Mutations in a minibinder designed against an archaeal hydrogenase maturation protease

The target is a hydrogenase maturation protease from Archaea.

Target sequence: MKSRLEKIAGKGKVYVLGLGNTDRADDGAGILVAESLKKHFPSNSFSEHDGVEGIVLDISEKKEISTILFVDAADLRLDPGSIVVVSKEDIREREITTHRVAVALLASLLKSNGKDSAVICIQPATIQFRGEISEPVAGAVNKLVRLLEEIMETRNRR

Starting binder sequence: SEERRRAARLLENFEEEAEIVRALIEYYEEEGPERYKDTIAFAKRLLKKLEEKAAEKREELRQ

Co-folded model of the target and the binder:
Amino acid sequence: MKSRLEKIAGKGKVYVLGLGNTDRADDGAGILVAESLKKHFPSNSFSEHDGVEGIVLDISEKKEISTILFVDAADLRLDPGSIVVVSKEDIREREITTHRVAVALLASLLKSNGKDSAVICIQPATIQFRGEISEPVAGAVNKLVRLLEEIMETRNRR
Amino acid sequence: SEERRRAARLLENFEEEAEIVRALIEYYEEEGPERYKDTIAFAKRLLKKLEEKAAEKREELRQ
């Protein structure tokens, strides 16, 4: 997984945008990833709480080479906590995220302005309202945070 | 100038995306405004930001 993420991230700056809903158990996984990354990468890690539509537009205006990694829970029909990286080419056609339309629009905008993007999908166990994050998804979140910290450290340098 | 050419490209891209977003809002409002409430709300927020950015670029190009 790490080598695939490094290939997708390329050599430019990396932004992580966490999507989902923390009120619905594992549907908050993407937000948890992004919020955890803010501790060390506050300028490159954002969640739905920060208004991702405005952030994508701000990134789109920058001259820098960059890649935007969306993190979201999606039903992949895999074991809970499974992580799959979906390329920008597949985002619109697959609709594998809980925010499928939003991600498709944001990825299209980024592409039009010369930015790369991909979606990191986490397989949920449960999205019950007011449910807690499941153990396998919490493990996936922690693993993904560590991998993204390594990738961002070499590219974003605080 | 390169700055003016870049601003013109950004403006064109923001305007094109705004047209796509307007069409999607109209579509979802017709299909089911309550069923697609969250999608419509997101699309309207995105449209507002796109219109703001486009207006900024139009002003830059007027100079």
């Amino acid at each position: 997984m790490k080598s695939r993420l490094e290939k997708i991230a390329g050599k430019g700056k990396v932004y992580v945008l966490g999507l989902g809903n923390t009120d619905r158990a594992d549907d908050g996984a993407g937000i948890l990833v992004a919020e955890s990354l803010k501790k060390h990468f506050p300028s490159n890690s954002f969640s739905e709480h920060d208004g991702v539509e405005g952030i994508v537009l701000d990134i789109s205006e920058k001259k820098e080479i960059s890649t935007i990694l969306f993190v979201d829970a999606a039903d992949l029909r895999l074991d809970p906590g499974s992580i799959v990286v979906v390329s920008k080419e597949d985002i619109r056609e697959r609709e594998i995220t809980t925010h499928r339309v939003a991600v498709a629009l944001l990825a299209s905008l980024l592409k039009s302005n010369g930015k790369d993007s991909a979606v990191i999908c986490i397989q949920p166990a449960t999205i019950q309202f007011r449910g807690e994050i499941s153990e396998p998804v919490a493990g996936a979140v922690n693993k993904l945070v560590r991998l993204l910290e390594e990738i961002m450290e070499t590219r974003n340098r605080r | 100038s390169e700055e003016r050419r870049r601003a013109a490209r950004l403006l064109e891209n923001f305007e094109e995306e705004a047209e796509i977003v307007r069409a999607l809002i109209e579509y979802y409002e017709e299909e089911g405004p309550e069923r697609y409430k969250d999608t419509i709300a997101f699309a309207k927020r995105l449209l507002k930001k796109l219109e703001e950015k486009a207006a900024e670029k139009r002003e830059e190009l007027r100079q």

All structures and mutational effects described here come from computation, and none has been measured experimentally.

Trial 1. L24M and L50F are made in the starting design, which serves as the current lead. Binder Leu24, in helix 1, packs against target Leu105, and binder Leu50, in helix 2, against target Leu57 and Leu109. The variant is a much poorer predicted binder. It cannot be placed reliably on the target, so its contacts are unknown. Both mutations keep hydrophobic character, which suggests that side-chain shape matters at one or both sites.

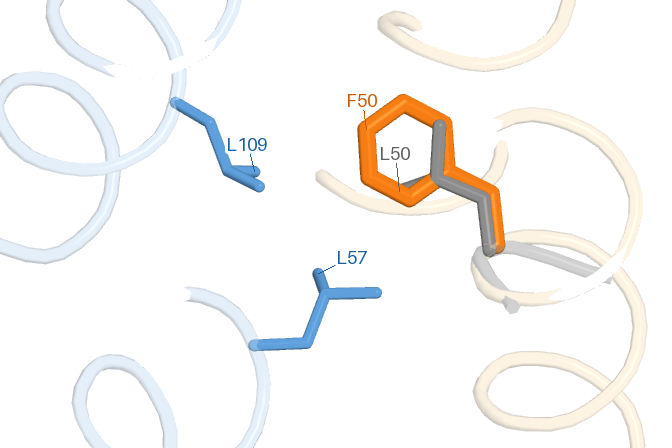
L50F, with the variant overlaid on the earlier pose, showing the old side chain in gray, the new one in orange and target Leu57 and Leu109 in blue. Dashes in these pictures mark polar contacts in a single prediction; the description keeps to bonds found in a majority of the models.

Trial 2. R35K and F42V both lie in helix 2. Binder Arg35 has no persistent partner, whereas Phe42 rests on target Glu53, Ala102 and Leu106. A much poorer predicted binder results. The binding pose shifts, with Val42 against target Glu53, Leu57, Leu105, Leu106 and Leu109 and Lys35 still unengaged. The aromatic ring may be needed to hold the original arrangement.

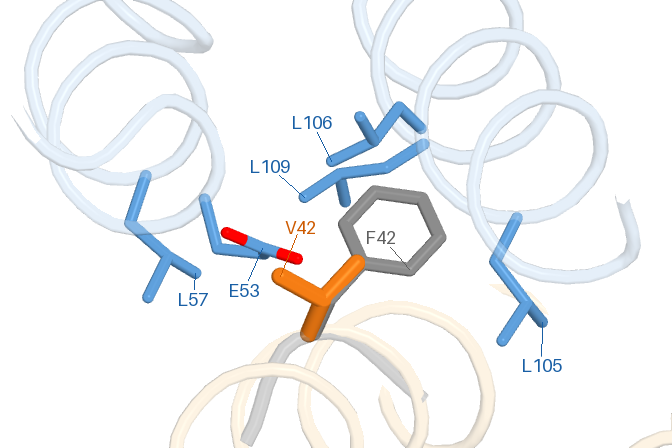
F42V, with the old binder overlaid on the new pose, beside target Glu53, Leu57, Leu105, Leu106 and Leu109.

Trial 3. L50F is now paired with K57R. Binder Leu50 lies on target Leu57 and Leu109, and binder Lys57 forms a salt bridge with target Glu61. This combination is a far poorer predicted binder, with no dependable pose. Since arginine keeps the positive charge and L50F also appears in trial 1, an oversized ring at position 50 is the likelier cause, though it is not tested alone.

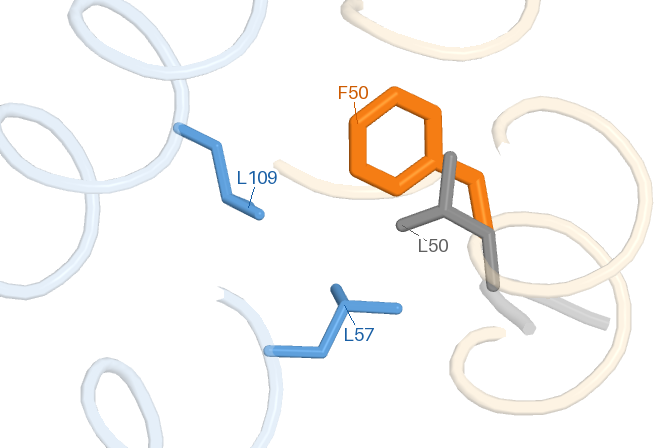
L50F beside target Leu57 and Leu109.

Trial 4. K53P and E56Q alter the later turns of helix 2. Binder Lys53 packs on target Leu57 and Glu61 and forms salt bridges with Asp58 and Glu61, while binder Glu56 sits near the like-charged Glu61. The pair gives a much poorer predicted binder. Its placement is uncertain. Proline lacks the backbone NH that a helix needs, and the resulting distortion probably outweighs any relief of repulsion by Gln56.

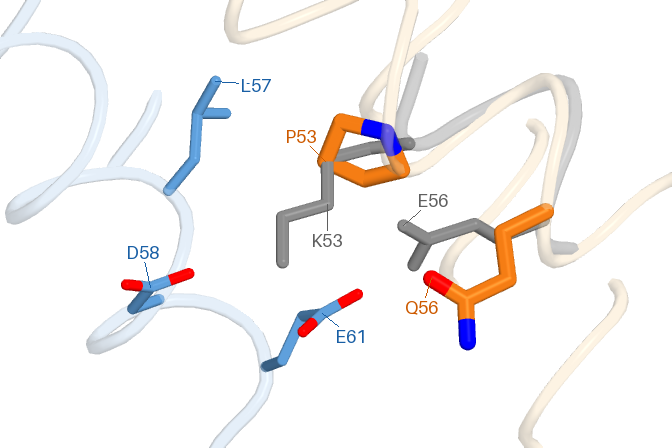
K53P and E56Q, overlaid on the earlier pose, with target Leu57, Asp58 and Glu61.

Trial 5. F42L and R45N replace binder residues that both touch target Glu53. Phe42 also reaches target Ala102 and Leu106, and Arg45 makes a salt bridge to Glu53. The outcome is a far poorer predicted binder. No reliable complex emerges. Losing the ring, the charge or both could be responsible, as asparagine is neutral and much shorter than arginine.

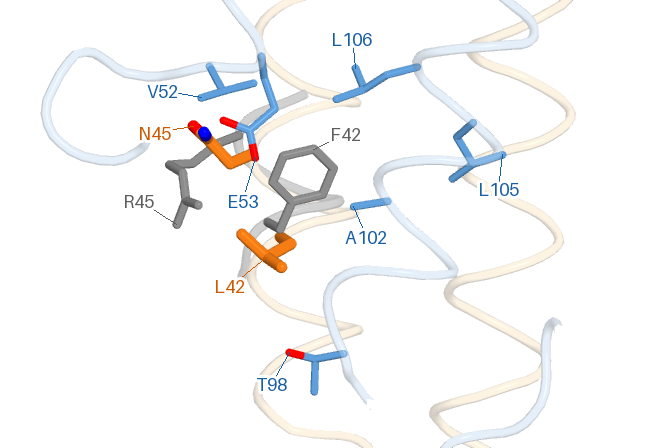
F42L and R45N among target Val52, Glu53, Thr98, Ala102, Leu105 and Leu106.

Trial 6. R6E and L10I fall early in helix 1. Binder Arg6 hydrogen-bonds to the backbone of target Glu61 and Lys62 and packs on Lys63, while binder Leu10 contacts Glu61. The variant proves a much poorer predicted binder. Ile10 keeps its contact, but Glu6 has no steady partner, and binder Arg45, Lys49 and Leu50 each lose some packing. Glutamate cannot donate hydrogen bonds to backbone carbonyls, so this end of the binder probably loses an anchor.

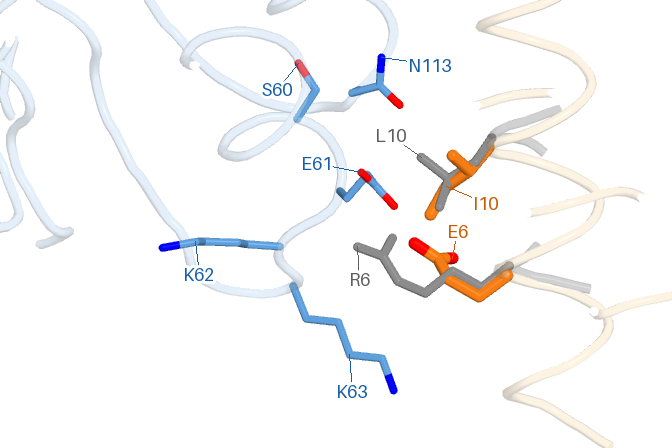
R6E and L10I near target Ser60, Glu61, Lys62, Lys63 and Asn113.

Trial 7. E17A and T39V affect one helix each. Binder Glu17 lies against target Leu109, and binder Thr39 against target Val101. The variant is a better predicted binder and becomes the current lead, carrying both mutations forward. Ala17 only grazes Leu109, Val39 keeps the Val101 contact, and binder Lys49 leaves target Leu57. Each mutation removes a polar group from beside a hydrophobic residue, which plausibly lowers the cost of shedding water, but their contributions cannot be separated.

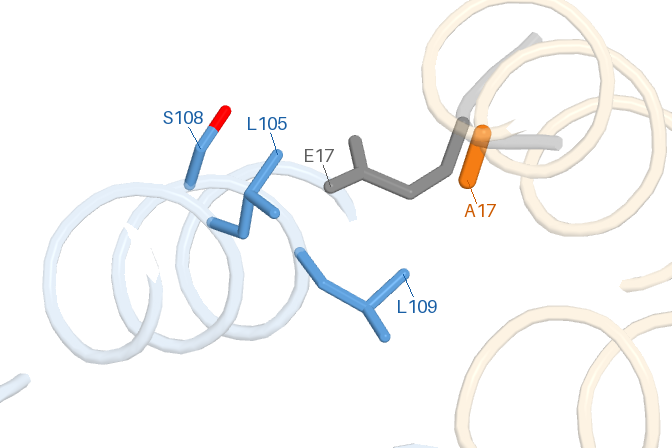
E17A beside target Leu105, Ser108 and Leu109.

Trial 8. L24E and L46I follow. In the current lead, binder Leu24 packs on target Leu105 and binder Leu46 on target Glu53. Together they make a far poorer predicted binder. Glu24 forms a salt bridge with target Arg92 and Ile46 touches Glu53 and Leu105, but binder Phe14 loses target Leu57 and binder Val39 loses target Val101. The new ion pair apparently does not repay the lost hydrophobic packing, and β-branched isoleucine may also suit the helix less well.

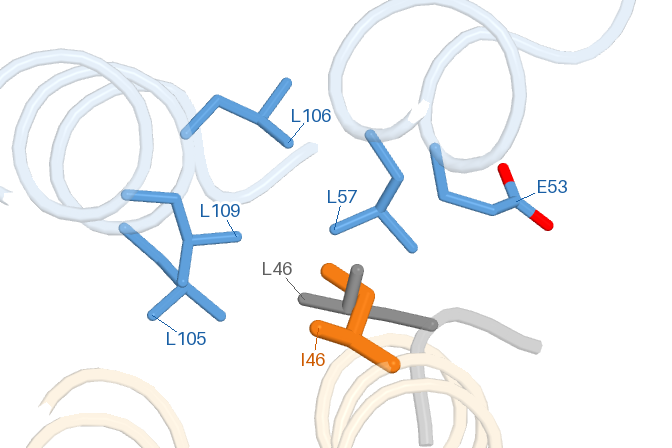
L46I with target Glu53, Leu57, Leu105, Leu106 and Leu109.

Trial 9. N13M accompanies L50I. Binder Asn13 hydrogen-bonds to target Asn113 and the backbone of Ser112, and binder Leu50 contacts target Leu57 and Leu109. Relative to the current lead, this is a much poorer predicted binder. Met13 packs on Ser112 and Asn113 without the hydrogen bonds, and Ile50 retains only Leu57, although binder Val39 gains target Thr98. This polar edge of the site may need a polar partner, and position 50 may fit leucine specifically.

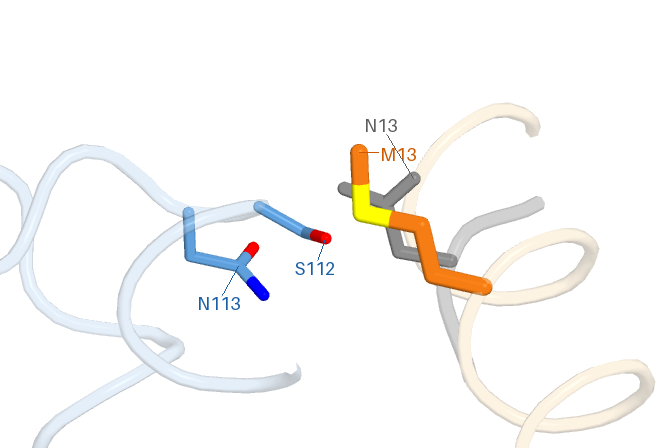
N13M beside target Ser112 and Asn113.

Trial 10. F14Y and R45K are chemically conservative. Binder Phe14 packs on target Leu57 and Glu61, and binder Arg45 ion-pairs with target Glu53. The result is a far poorer predicted binder. Tyr14 gains a hydrogen bond to Glu61 but leaves Leu57, and Lys45 touches Glu53 without a salt bridge. Binder Arg6 also loses its bond to target Lys62, while Val39 picks up target Thr98. The hydroxyl may draw the ring off its hydrophobic partner, and lysine may lack arginine's reach.

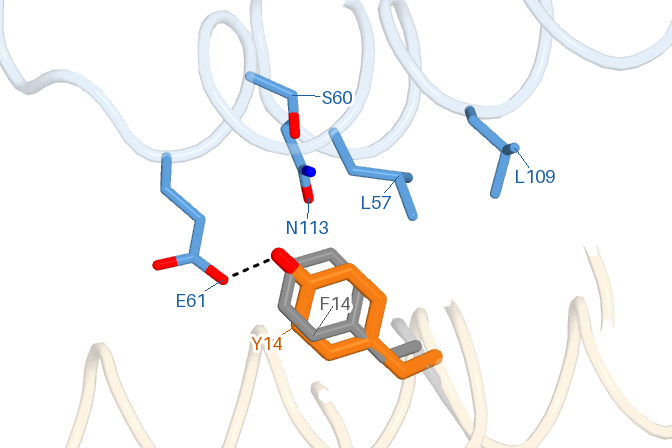
F14Y among target Leu57, Ser60, Glu61, Leu109 and Asn113.

Trial 11. A17E, a reversion, is combined with K53L. Binder Ala17 scarcely reaches target Leu109, while binder Lys53 lies on target Leu57 and pairs with Asp58 and Glu61. The design is a much poorer predicted binder. No pose can be assigned with confidence. The starting design docks with Glu17, so suspicion falls mainly on Leu53, which offers the target's carboxylates no polar partner.

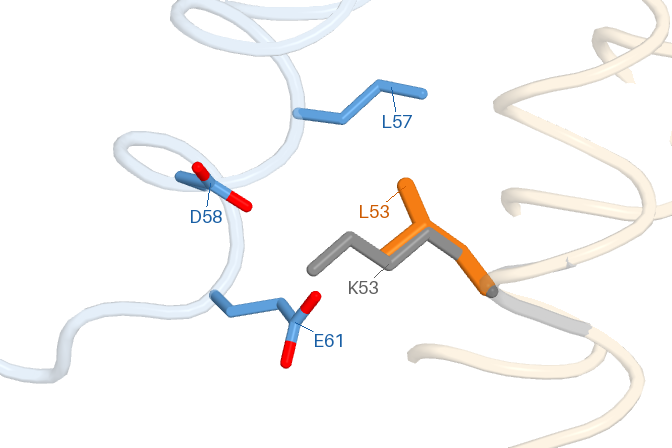
K53L, overlaid on the earlier pose, with target Leu57, Asp58 and Glu61.

Trial 12. A7T and L46F enlarge side chains in different helices. Binder Ala7 makes no lasting target contact, and binder Leu46 touches only target Glu53. A better predicted binder emerges, and both mutations enter the current lead. Thr7 remains unengaged, but Phe46 spans target Glu53, Leu57, Leu105, Leu106 and Leu109. Binder Phe14 also gains Leu109, and binder Val21 gains Leu105. The ring probably fills space over this leucine patch, although an indirect effect of Thr7 is not excluded.

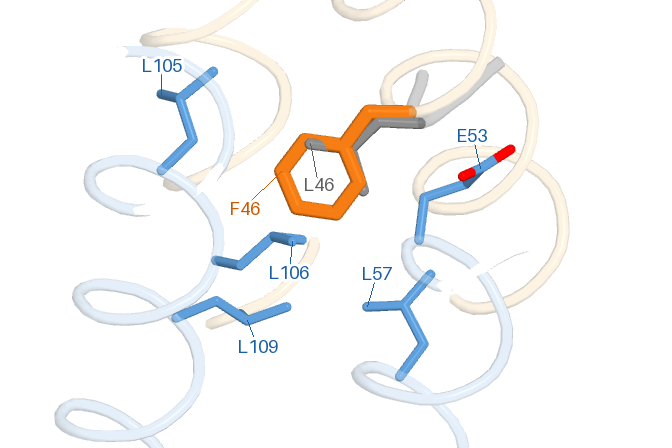
L46F with target Glu53, Leu57, Leu105, Leu106 and Leu109.

Trial 13. E3F and K49E each replace a charged residue. Binder Glu3 forms a salt bridge with target Lys63, and binder Lys49 packs on target Gly54. The two yield a far poorer predicted binder. Phe3 finds no stable partner, and Glu49 merely brushes target Glu53, Gly54 and Leu57. Likely costs are the lost salt bridge and a negative charge facing an already acidic helix.

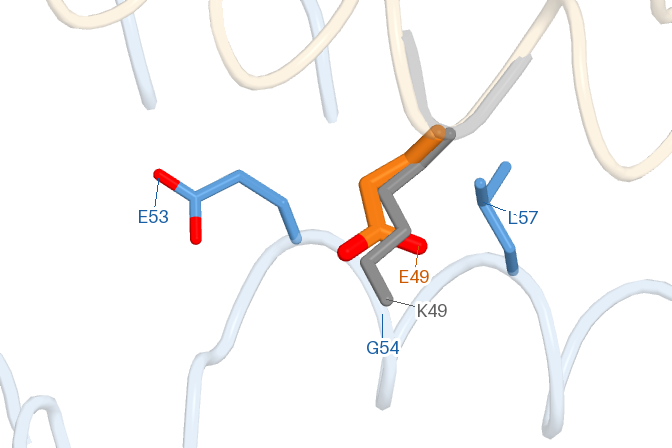
K49E near target Glu53, Gly54 and Leu57.

Trial 14. Y28Q and K57F act near opposite ends of the interface. Binder Tyr28 lightly touches target Val101, and binder Lys57 packs and ion-pairs with target Glu61. The variant is a poorer predicted binder. Gln28 makes no steady contact, and Phe57 packs on Glu61 without the salt bridge. Binder Phe14 moves from target Glu61 to Ser60, and binder Val21 and Leu24 lose target Leu105. The missing ion pair and looser packing may both contribute.

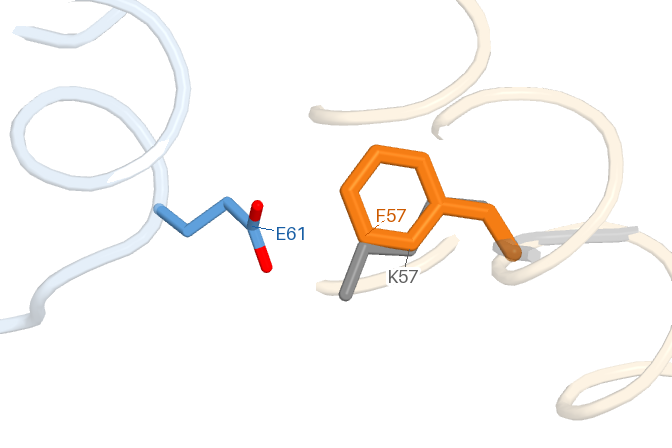
K57F beside target Glu61.

Trial 15. L10A is tested with V39P. Binder Leu10 contacts target Glu61, and binder Val39 now rests on target Thr98 and Val101. These mutations produce a much poorer predicted binder. The complex has no well-defined arrangement. Alanine is probably too short to preserve the packing at position 10, and proline may disturb helix 2.

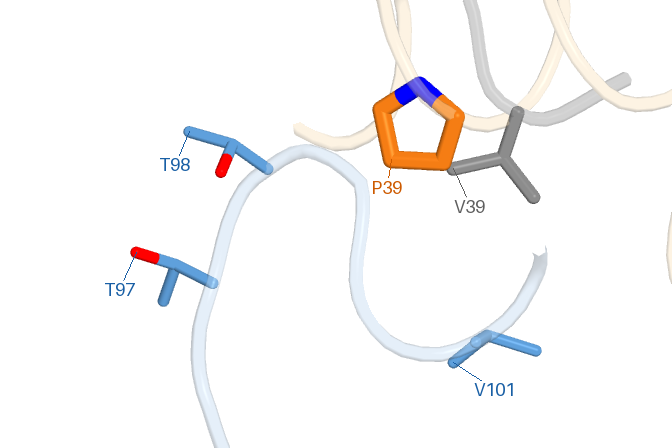
V39P near target Thr97, Thr98 and Val101.

Trial 16. A17M and K53H revisit the positions of trial 11. Binder Ala17 is in marginal contact with target Leu109, and binder Lys53 packs on target Leu57 and forms salt bridges with Asp58 and Glu61. This design is a better predicted binder and takes over as the current lead with both mutations. Met17 packs on target Ser108 and Leu109, while His53 keeps Leu57 and hydrogen-bonds to Glu61. Binder Phe42 loses target Glu53. Methionine plausibly adds nonpolar contact without glutamate's charge, and histidine, unlike leucine or proline, still gives Glu61 a polar partner.

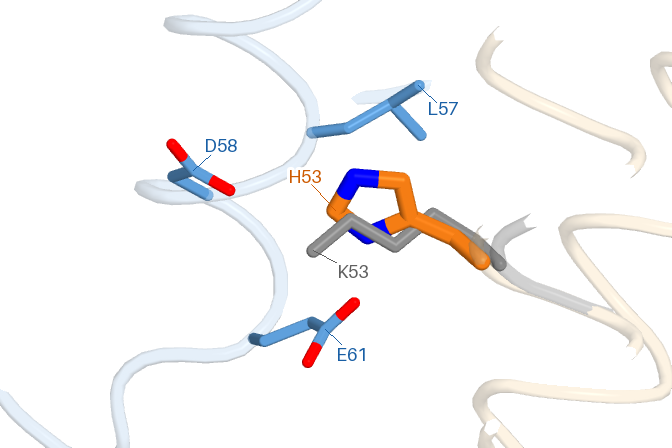
K53H with target Leu57, Asp58 and Glu61.

Trial 17. F14L and R45Q shorten interface side chains. Binder Phe14 covers target Leu57, Glu61 and Leu109, and binder Arg45 holds its salt bridge to target Glu53. The pair makes a far poorer predicted binder. Its position on the target is unresolved. Leucine may cover too little surface, and glutamine, like asparagine and lysine before it, is probably an inadequate substitute for arginine.

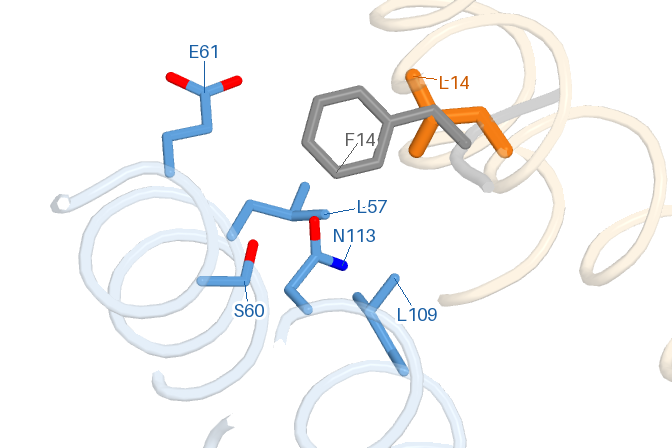
F14L among target Leu57, Ser60, Glu61, Leu109 and Asn113.

Trial 18. E3W is combined with F42L. Binder Glu3 pairs with target Lys63, and binder Phe42 packs on target Ala102 and Leu106. What results is a much poorer predicted binder. Trp3 has no persistent contact, Leu42 reaches only Ala102, and binder Arg45 loses its packing on target Glu53. As in earlier trials, removing the charge at position 3 or the ring at position 42 appears costly.

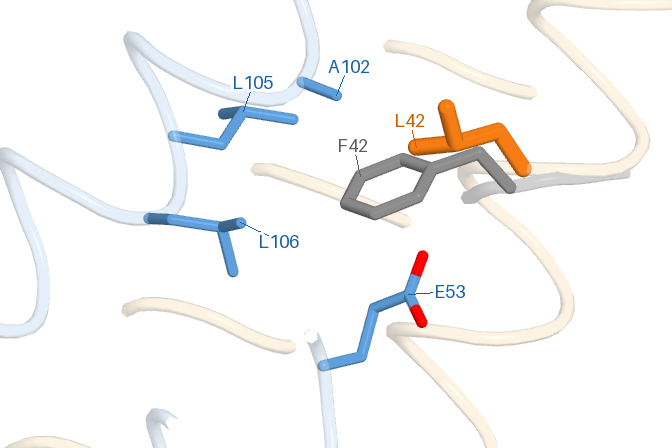
F42L with target Glu53, Ala102, Leu105 and Leu106.

The best design overall is that of trial 16, which differs from the start by A7T, E17M, T39V, L46F and K53H. It is a far better predicted binder than the starting design, and its interface is modelled with confidence.

Final binder sequence: SEERRRTARLLENFEEMAEIVRALIEYYEEEGPERYKDVIAFAKRFLKKLEEHAAEKREELRQ

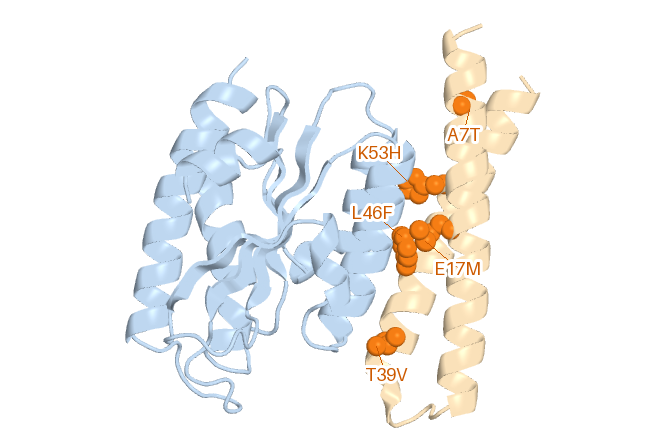
The final complex, with the target in pale blue, the binder in pale orange and side chains that differ from the start as orange spheres.

Because mutations are made in pairs, preferences at single positions remain inferences. The predictions favor well-fitted hydrophobic side chains over the target patch formed by Leu57, Val101, Ala102, Leu105, Leu106 and Leu109. On the binder, these are phenylalanine at positions 14, 42 and 46, leucine at 24 and 50, methionine at 17 and valine at 39, with Leu10 packing at the edge.

Around this patch, the predictions favor complementary polar groups. Binder Arg45 pairs with target Glu53, and binder His53 and Lys57 engage target Glu61, while binder Lys49 lies along the same acidic helix. Binder Arg6 bonds to the backbone of target Glu61 and Lys62, binder Glu3 pairs with target Lys63, and binder Asn13 bonds to target Ser112 and Asn113.

The predictions disfavor proline within helix 2, acidic residues at binder positions 6, 17, 24 and 49, smaller side chains at 14 and 42, and purely hydrophobic replacements for the polar anchors. Even conservative exchanges, such as F14Y, R45K and L50I, appear only in much poorer predicted binders, so this target seems to select for exact shape as well as chemical class.